Reading an antibody interface with a D-alanyl carrier protein

The starting design is an antibody Fv modelled against a D-alanyl carrier protein from Verrucomicrobiota, lying mainly along one helical stretch of the target. The structures are computed, and every verdict on binding comes from a prediction about the interface, not from a measurement.

Target: MSTSFSEKVLQLVASVAETDEVRTNLDLPLYDNQLFDSIRTVELMIRIEEEFGLKISPAEFERENWLTPRKIIADLERRLQVKV

Starting design: VH: DVQLQESGPSLVKPSQTLSLTCSVTGDLIALDGWSWIRKFPGNRLEYMGYVDWDGNTYYNPSLKSRISITRDTSKNQYYLDLNSVTTEDTATYYCANLNDVYWGQGTLVTVSA VL: DIVLTQSPATLSVTPGNSVSLSCRASQSTGKNLHWYQQKSHESPRLLIKFASYRASGIPSRFSGSGSGTDFTLSINSVETEDFGMYFCQQRRGFTFTFGGGTKLEIK

Numbering runs sequentially along each chain. Antibody residues carry VH or VL, and all others belong to the target.

VH Trp53 rests against Ser38, Thr41, Val42 and Phe61, while VH Asp52 hydrogen-bonds to Ser38. VH Leu98, VL Arg91 and VL Phe96 gather around Ile39. Farther along, VL Lys49, VL Phe50 and VL Tyr53 cover Glu43, Ile46 and Glu50. Salt bridges join VL Arg92 to Glu18 and VH Asp54 to Arg63. Each trial is compared with the reference, the best design up to that point, and a replacement is carried forward only when it becomes part of the reference.

Trial 1. Do VH W53F and VL F96M together improve the fit to the target?

Result: No, predicted binding worsens. VH Trp53 in CDR-H2 covers four target residues, and VL Phe96 in CDR-L3 lies against Ile39. The variant has no reliable pose. Lost aromatic surface may be responsible, but neither replacement can be blamed alone.

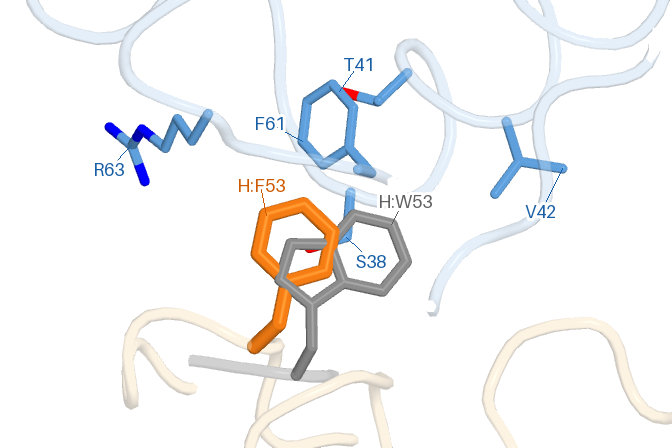
VH W53F beside Ser38, Thr41, Val42, Phe61 and Arg63, with the old side chain gray, the new one orange and target residues blue. Throughout, dashed lines are the polar contacts of just the one model drawn; the text counts only contacts that most of the models share.

Trial 2. Is binding preserved, improved or reduced by VH Y50M?

Result: Reduced, in the prediction. VH Tyr50 in CDR-H2 only grazes Ser38 and Ile39. The methionine variant cannot be placed with confidence, and such faint original contacts do not explain why.

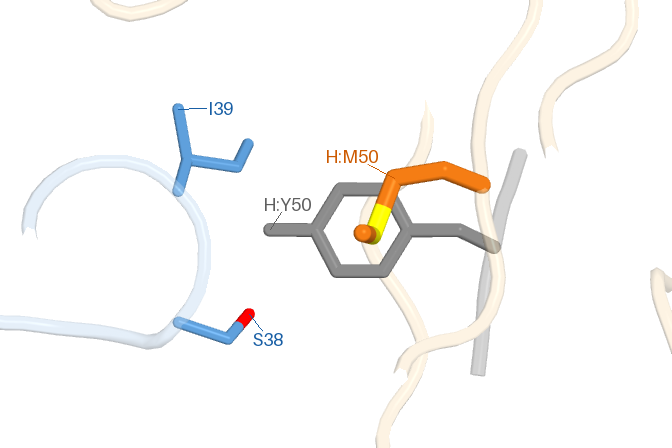
VH Y50M near Ser38 and Ile39.

Trial 3. Is the design a worse binder than the reference after VL R92Y?

Result: Yes, it is predicted to bind worse. The CDR-L3 arginine lies against Glu18, in a target loop, and forms a salt bridge with it. No dependable pose emerges with tyrosine, whose lack of positive charge is the likely problem.

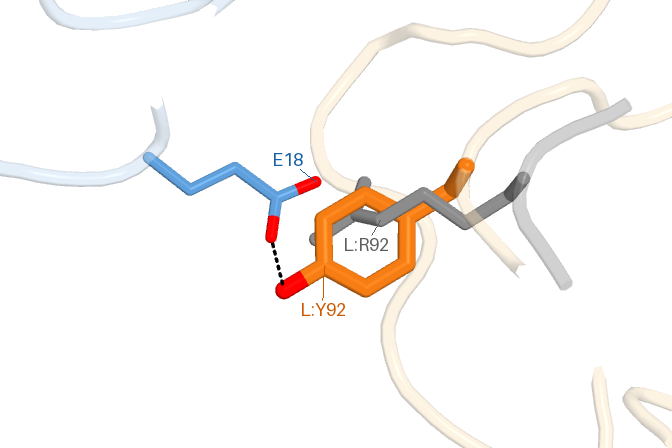
VL R92Y and Glu18.

Trial 4. How does VH Y50F affect the thermodynamic favourability of binding?

Result: Computed favourability goes down. Only a hydroxyl is removed from the ring that brushes Ser38 and Ile39, yet the pose becomes uncertain. Again the contacts offer no explanation.

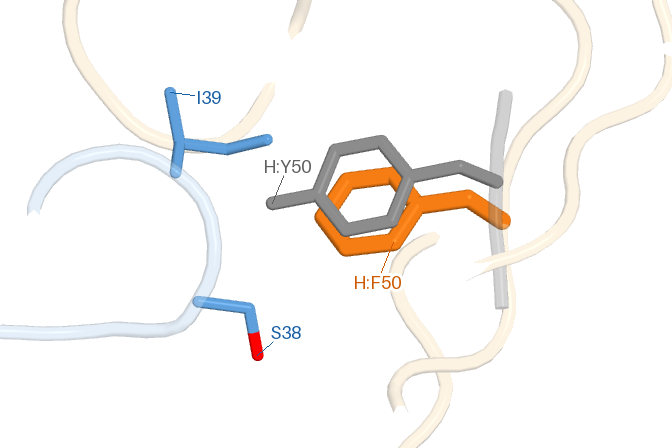
VH Y50F beside Ser38 and Ile39.

Trial 5. Briefly, what does VL N32K do to binding?

Result: It greatly improves predicted binding and enters the reference. The CDR-L1 asparagine hardly reaches Glu43. Lysine forms salt bridges with both Glu18 and Glu43, packs against Val16 and Glu18, and hydrogen-bonds to the Val16 backbone. A long, positive side chain appears to suit this acidic spot despite the nearby Arg40.

Elsewhere, VL Tyr53 gains contacts with Arg47 and Glu51, and the VL Gly93 backbone bonds to Glu18. VH Leu31, VH Leu98 and VL Arg91 lose their packing against Ala59, Ser38 and Ile39, respectively.

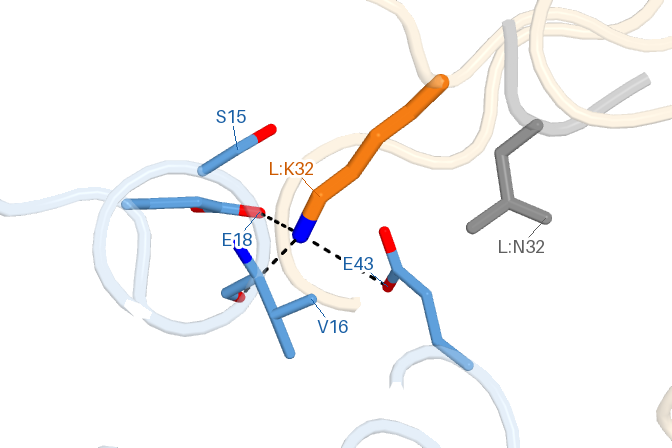
VL N32K among Ser15, Val16, Glu18 and Glu43.

Trial 6. Does pairing VH Y50Q with VL G93Q improve complementarity?

Result: No, modelled binding worsens sharply. In the reference, VH Tyr50 packs against Ile39, and the backbone of VL Gly93 in CDR-L3 hydrogen-bonds to Glu18 and Arg40. The variant finds no convincing pose. A side chain replacing glycine could disturb the loop, but the two effects cannot be separated.

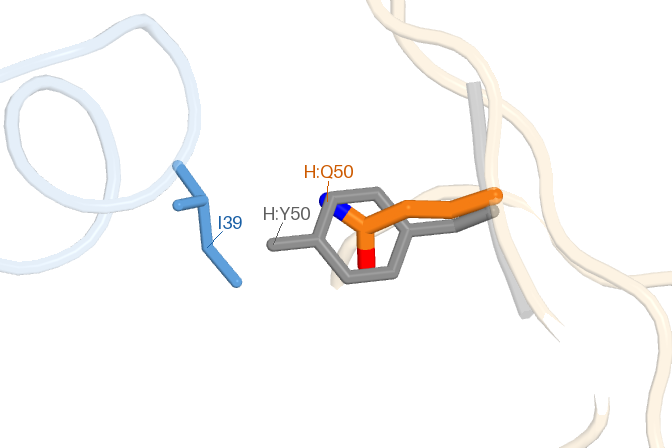
VH Y50Q near Ile39, with the variant laid onto the earlier design's pose.

Trial 7. Does VL K31T preserve, improve or reduce binding?

Result: Predicted binding is preserved, and the reference stands. The CDR-L1 lysine skims Arg47, whereas threonine hydrogen-bonds to it. A neutral hydroxyl is a reasonable partner for arginine, but brings no clear gain here.

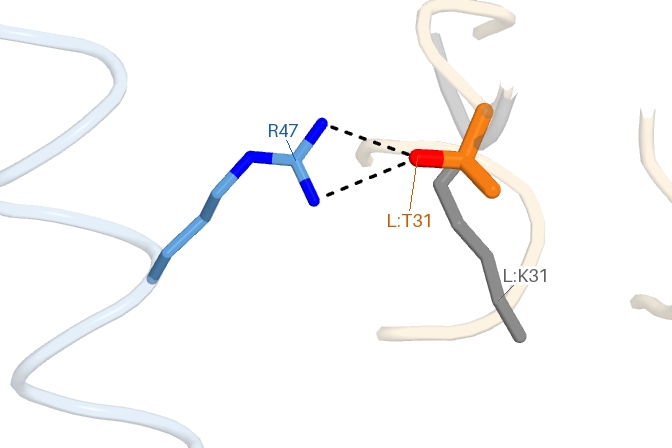
VL K31T next to Arg47.

Trial 8. Does VH Y58K make this a worse binder than the reference?

Result: No, it is expected to bind about the same and is not kept. The CDR-H2 tyrosine hydrogen-bonds to Asp37, while lysine makes no lasting contact despite its complementary charge. The VL Gly93 backbone bond to Arg40 also goes, so both bonds seem dispensable in this setting.

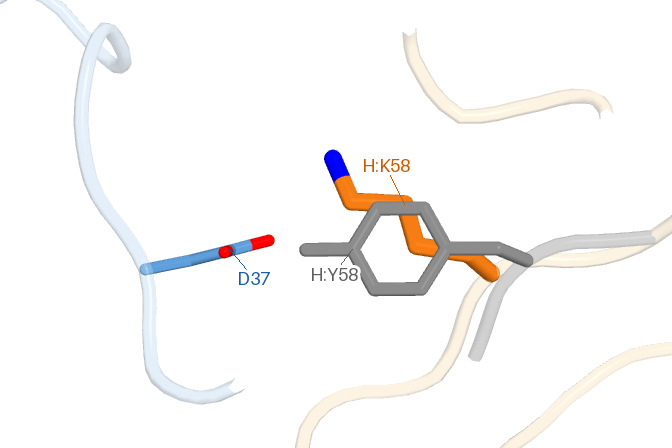
VH Y58K and Asp37.

Trial 9. What happens to the favourability of binding with VH Y50L?

Result: It goes up in the model, and this variant becomes the reference. Tyrosine packs against Ile39, whereas leucine just brushes it. The VL Gly93 bond to Glu18 and the VL Phe94 contact with Arg40 also disappear. The contacts do not explain the gain. Nor does hydrophobicity alone, since methionine and phenylalanine fared worse, albeit before VL N32K.

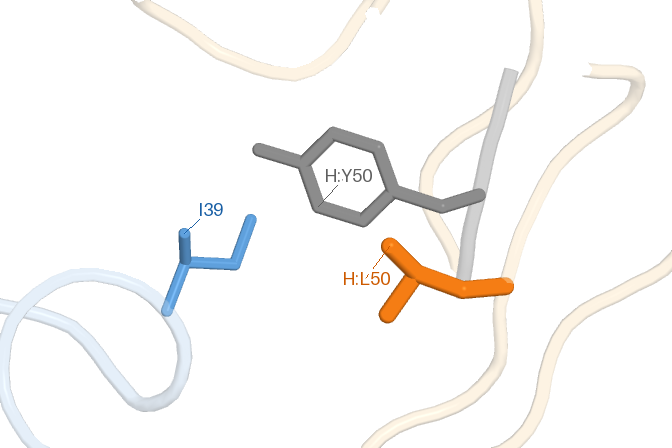
VH Y50L beside Ile39.

Trial 10. In short, what is the effect of VH L31S?

Result: Essentially none on predicted binding, so the reference stays. Leucine and serine alike only skim Pro58 and Ala59, suggesting that this CDR-H1 position lies at the rim.

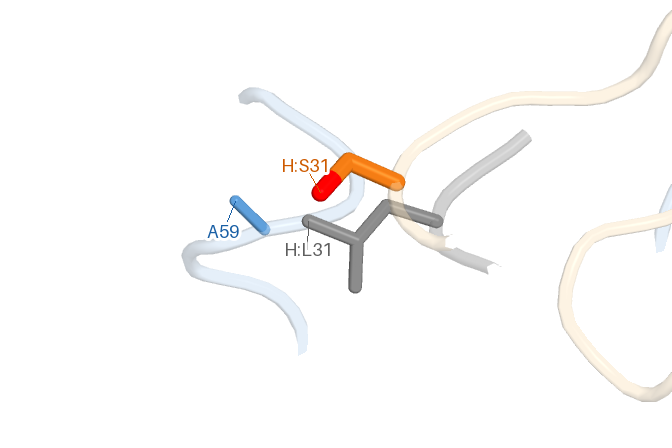
VH L31S near Ala59.

Trial 11. Does VH W53Y give a better fit?

Result: No, computed binding worsens. Tryptophan here hydrogen-bonds to Ser38 and covers Ser38, Thr41 and Val42. Tyrosine loses the bond and Thr41, although VL Phe94 gains contacts with Asp37 and Ile39. A single ring seems too small for this patch.

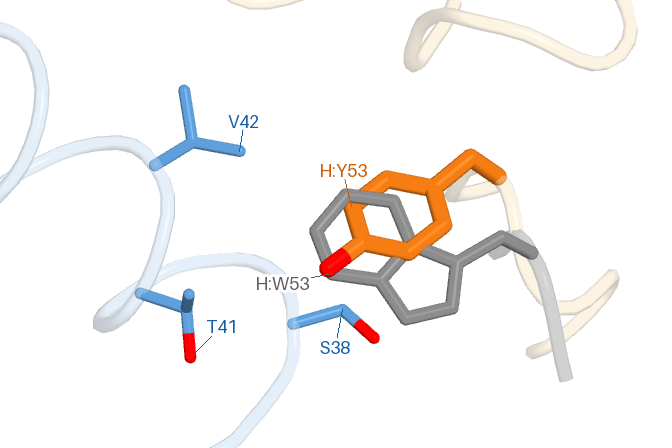
VH W53Y against Ser38, Thr41 and Val42.

Trial 12. Is binding preserved, improved or reduced by VL R91W with VL F96I?

Result: Greatly reduced, by prediction. In CDR-L3, VL Arg91 lightly touches Arg40 and VL Phe96 packs against Ile39. The variant has no trustworthy pose. Crowding by tryptophan or loss of the phenylalanine ring could each contribute.

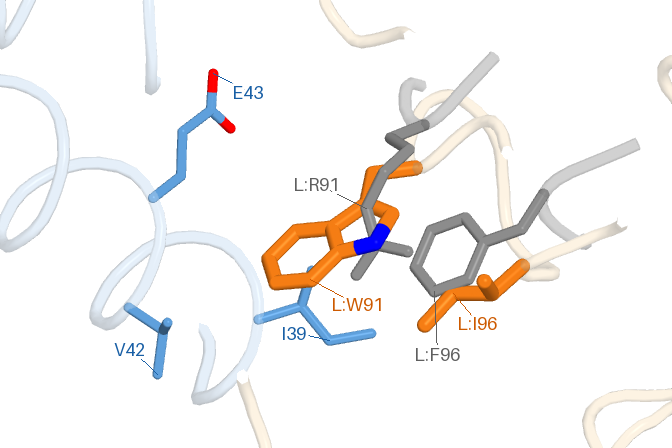
VL R91W and VL F96I near Ile39, Val42 and Glu43.

Trial 13. Is the design a worse binder after VH G33I and VL K31T?

Result: No, it is predicted to bind better, and both replacements enter the reference. VH Gly33 in CDR-H1 has no stable contact, whereas isoleucine reaches Ser38, plausibly filling a gap. Threonine again replaces a glancing contact with a hydrogen bond to Arg47. Its neutral showing in trial 7 points toward the isoleucine, but VH G33I is never tested alone.

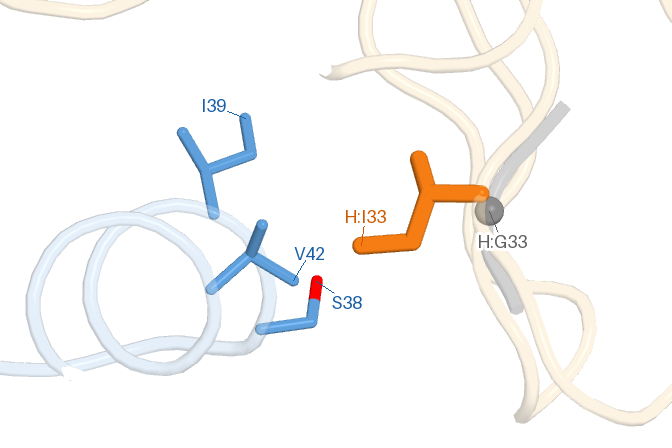
VH G33I beside Ser38, Ile39 and Val42.

Trial 14. How do VH L31V and VH L50T affect the favourability of binding?

Result: It is about unchanged in the calculation, and neither is kept. Valine grazes Pro58 and Ala59 where leucine grazed Pro58. VH Leu50 now packs against Ile39, and threonine gives up that contact, which therefore seems inessential in this pairing.

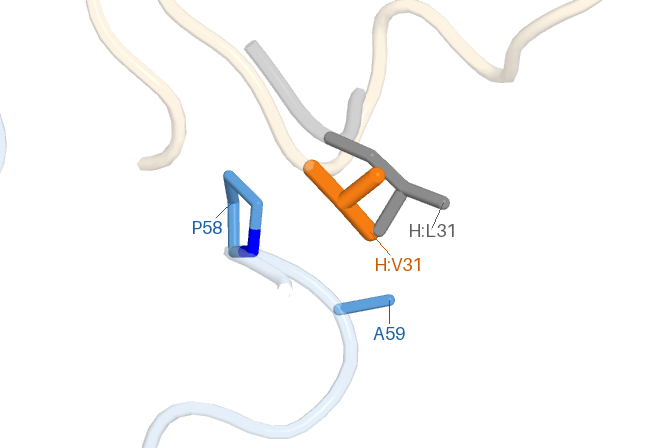
VH L31V near Pro58 and Ala59.

Trial 15. Briefly, how does binding respond to VH W53L?

Result: Predicted binding is badly impaired. Tryptophan spans Ser38, Thr41, Val42 and Pro58, but leucine retains only Ser38. The VH Asp52 bond to Ser38 goes, as do the contacts of VL Lys32 with Val16 and VL Tyr53 with Arg47. New contacts from VH Leu31, VH Ile33 and VH Asp54 do not compensate. The broad indole probably helps seat the whole interface.

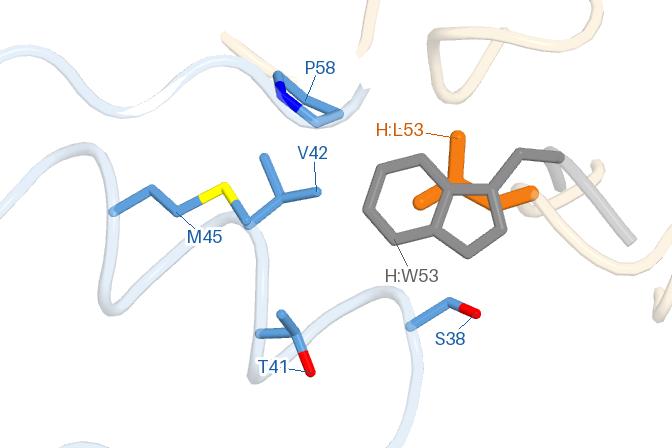
VH W53L among Ser38, Thr41, Val42, Met45 and Pro58.

Trial 16. Does VH L31F improve complementarity?

Result: No, predicted binding is much the same, and the reference is retained. Phenylalanine packs against Ala59 where leucine just touched Pro58. Extra bulk at this edge apparently adds little.

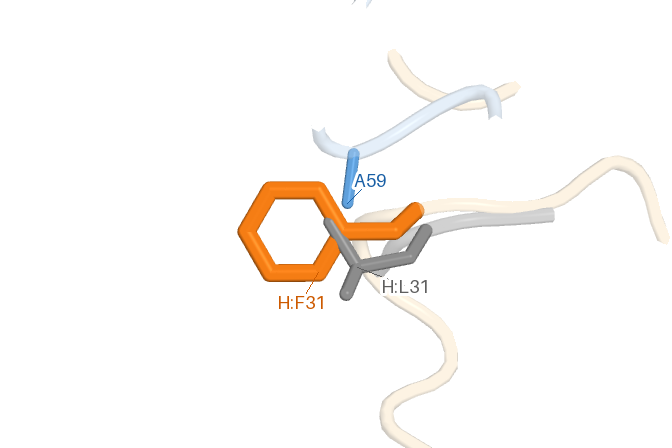
VH L31F beside Ala59.

Trial 17. Is binding preserved, improved or reduced following VL R91Y?

Result: Strongly reduced in the model. The backbone of VL Arg91 hydrogen-bonds to Arg40, while tyrosine packs against Glu43 instead. VL Lys32 loses its packing on Val16, and VL Tyr53 its packing on Arg47 and Glu51, though VH Leu31 gains Ala59 and VL Lys49 gains Glu50. A rigid ring here may push the light chain out of register, which would also fit trial 12.

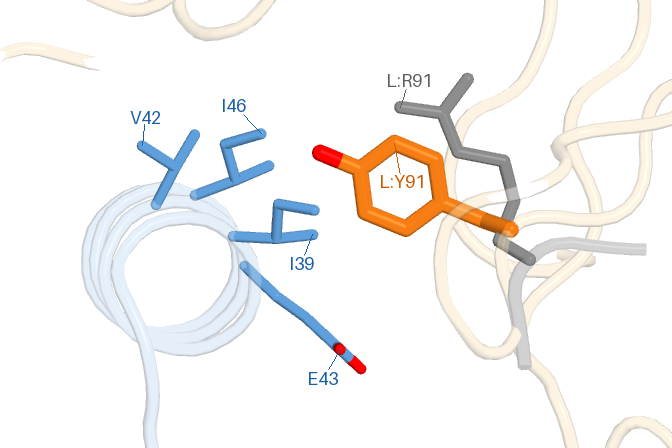
VL R91Y near Ile39, Val42, Glu43 and Ile46.

Trial 18. Does VL F94K leave a worse binder than the reference?

Result: No, it is predicted to bind about equally well and is not adopted. The CDR-L3 phenylalanine lies against Asp37 and Ile39. Lysine keeps the Ile39 contact and forms a salt bridge with Asp37, perhaps an even exchange for the ring.

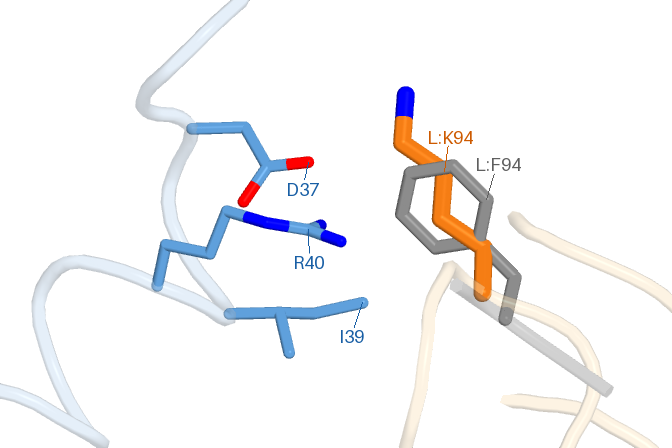
VL F94K with Asp37, Ile39 and Arg40.

The best design overall comes from trial 13 and carries VH G33I, VH Y50L, VL K31T and VL N32K. It is predicted to bind far better than the start, with a confidently modelled interface.

Final design: VH: DVQLQESGPSLVKPSQTLSLTCSVTGDLIALDIWSWIRKFPGNRLEYMGLVDWDGNTYYNPSLKSRISITRDTSKNQYYLDLNSVTTEDTATYYCANLNDVYWGQGTLVTVSA VL: DIVLTQSPATLSVTPGNSVSLSCRASQSTGTKLHWYQQKSHESPRLLIKFASYRASGIPSRFSGSGSGTDFTLSINSVETEDFGMYFCQQRRGFTFTFGGGTKLEIK

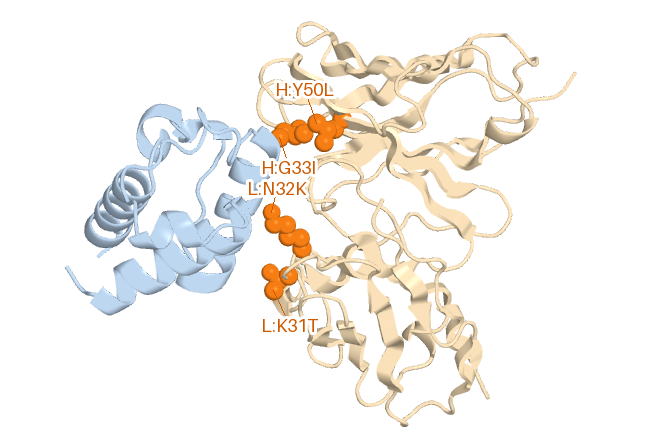
The final complex, with the target pale blue, the binder pale orange and side chains that differ from the start as orange spheres.

For this target, the predictions favor positive side chains facing the acidic site: VL Lys32 bridging Glu18 and Glu43, and VL Arg92 also pairing with Glu18. They favor tryptophan at VH 53 across Ser38, Thr41, Val42 and Pro58, and arginine at VL 91. Around Ser38 and Ile39, the preferred design has branched hydrophobic residues, VH Ile33 and VH Leu50, and it keeps VL Phe50 and VL Tyr53 along the helix from Glu43 to Glu51.

VH 31, VH 58, VL 31 and VL 94 appear tolerant, and a new hydrogen bond or salt bridge at such positions need not help. The predictions argue against shrinking VH Trp53, putting aromatics at VL 91 or VL 92, and using methionine or phenylalanine at VH 50, at least in the starting design. VL Gly93 and VL Phe96 are safest retained, though their replacements lose ground only in pairs and are never tested singly.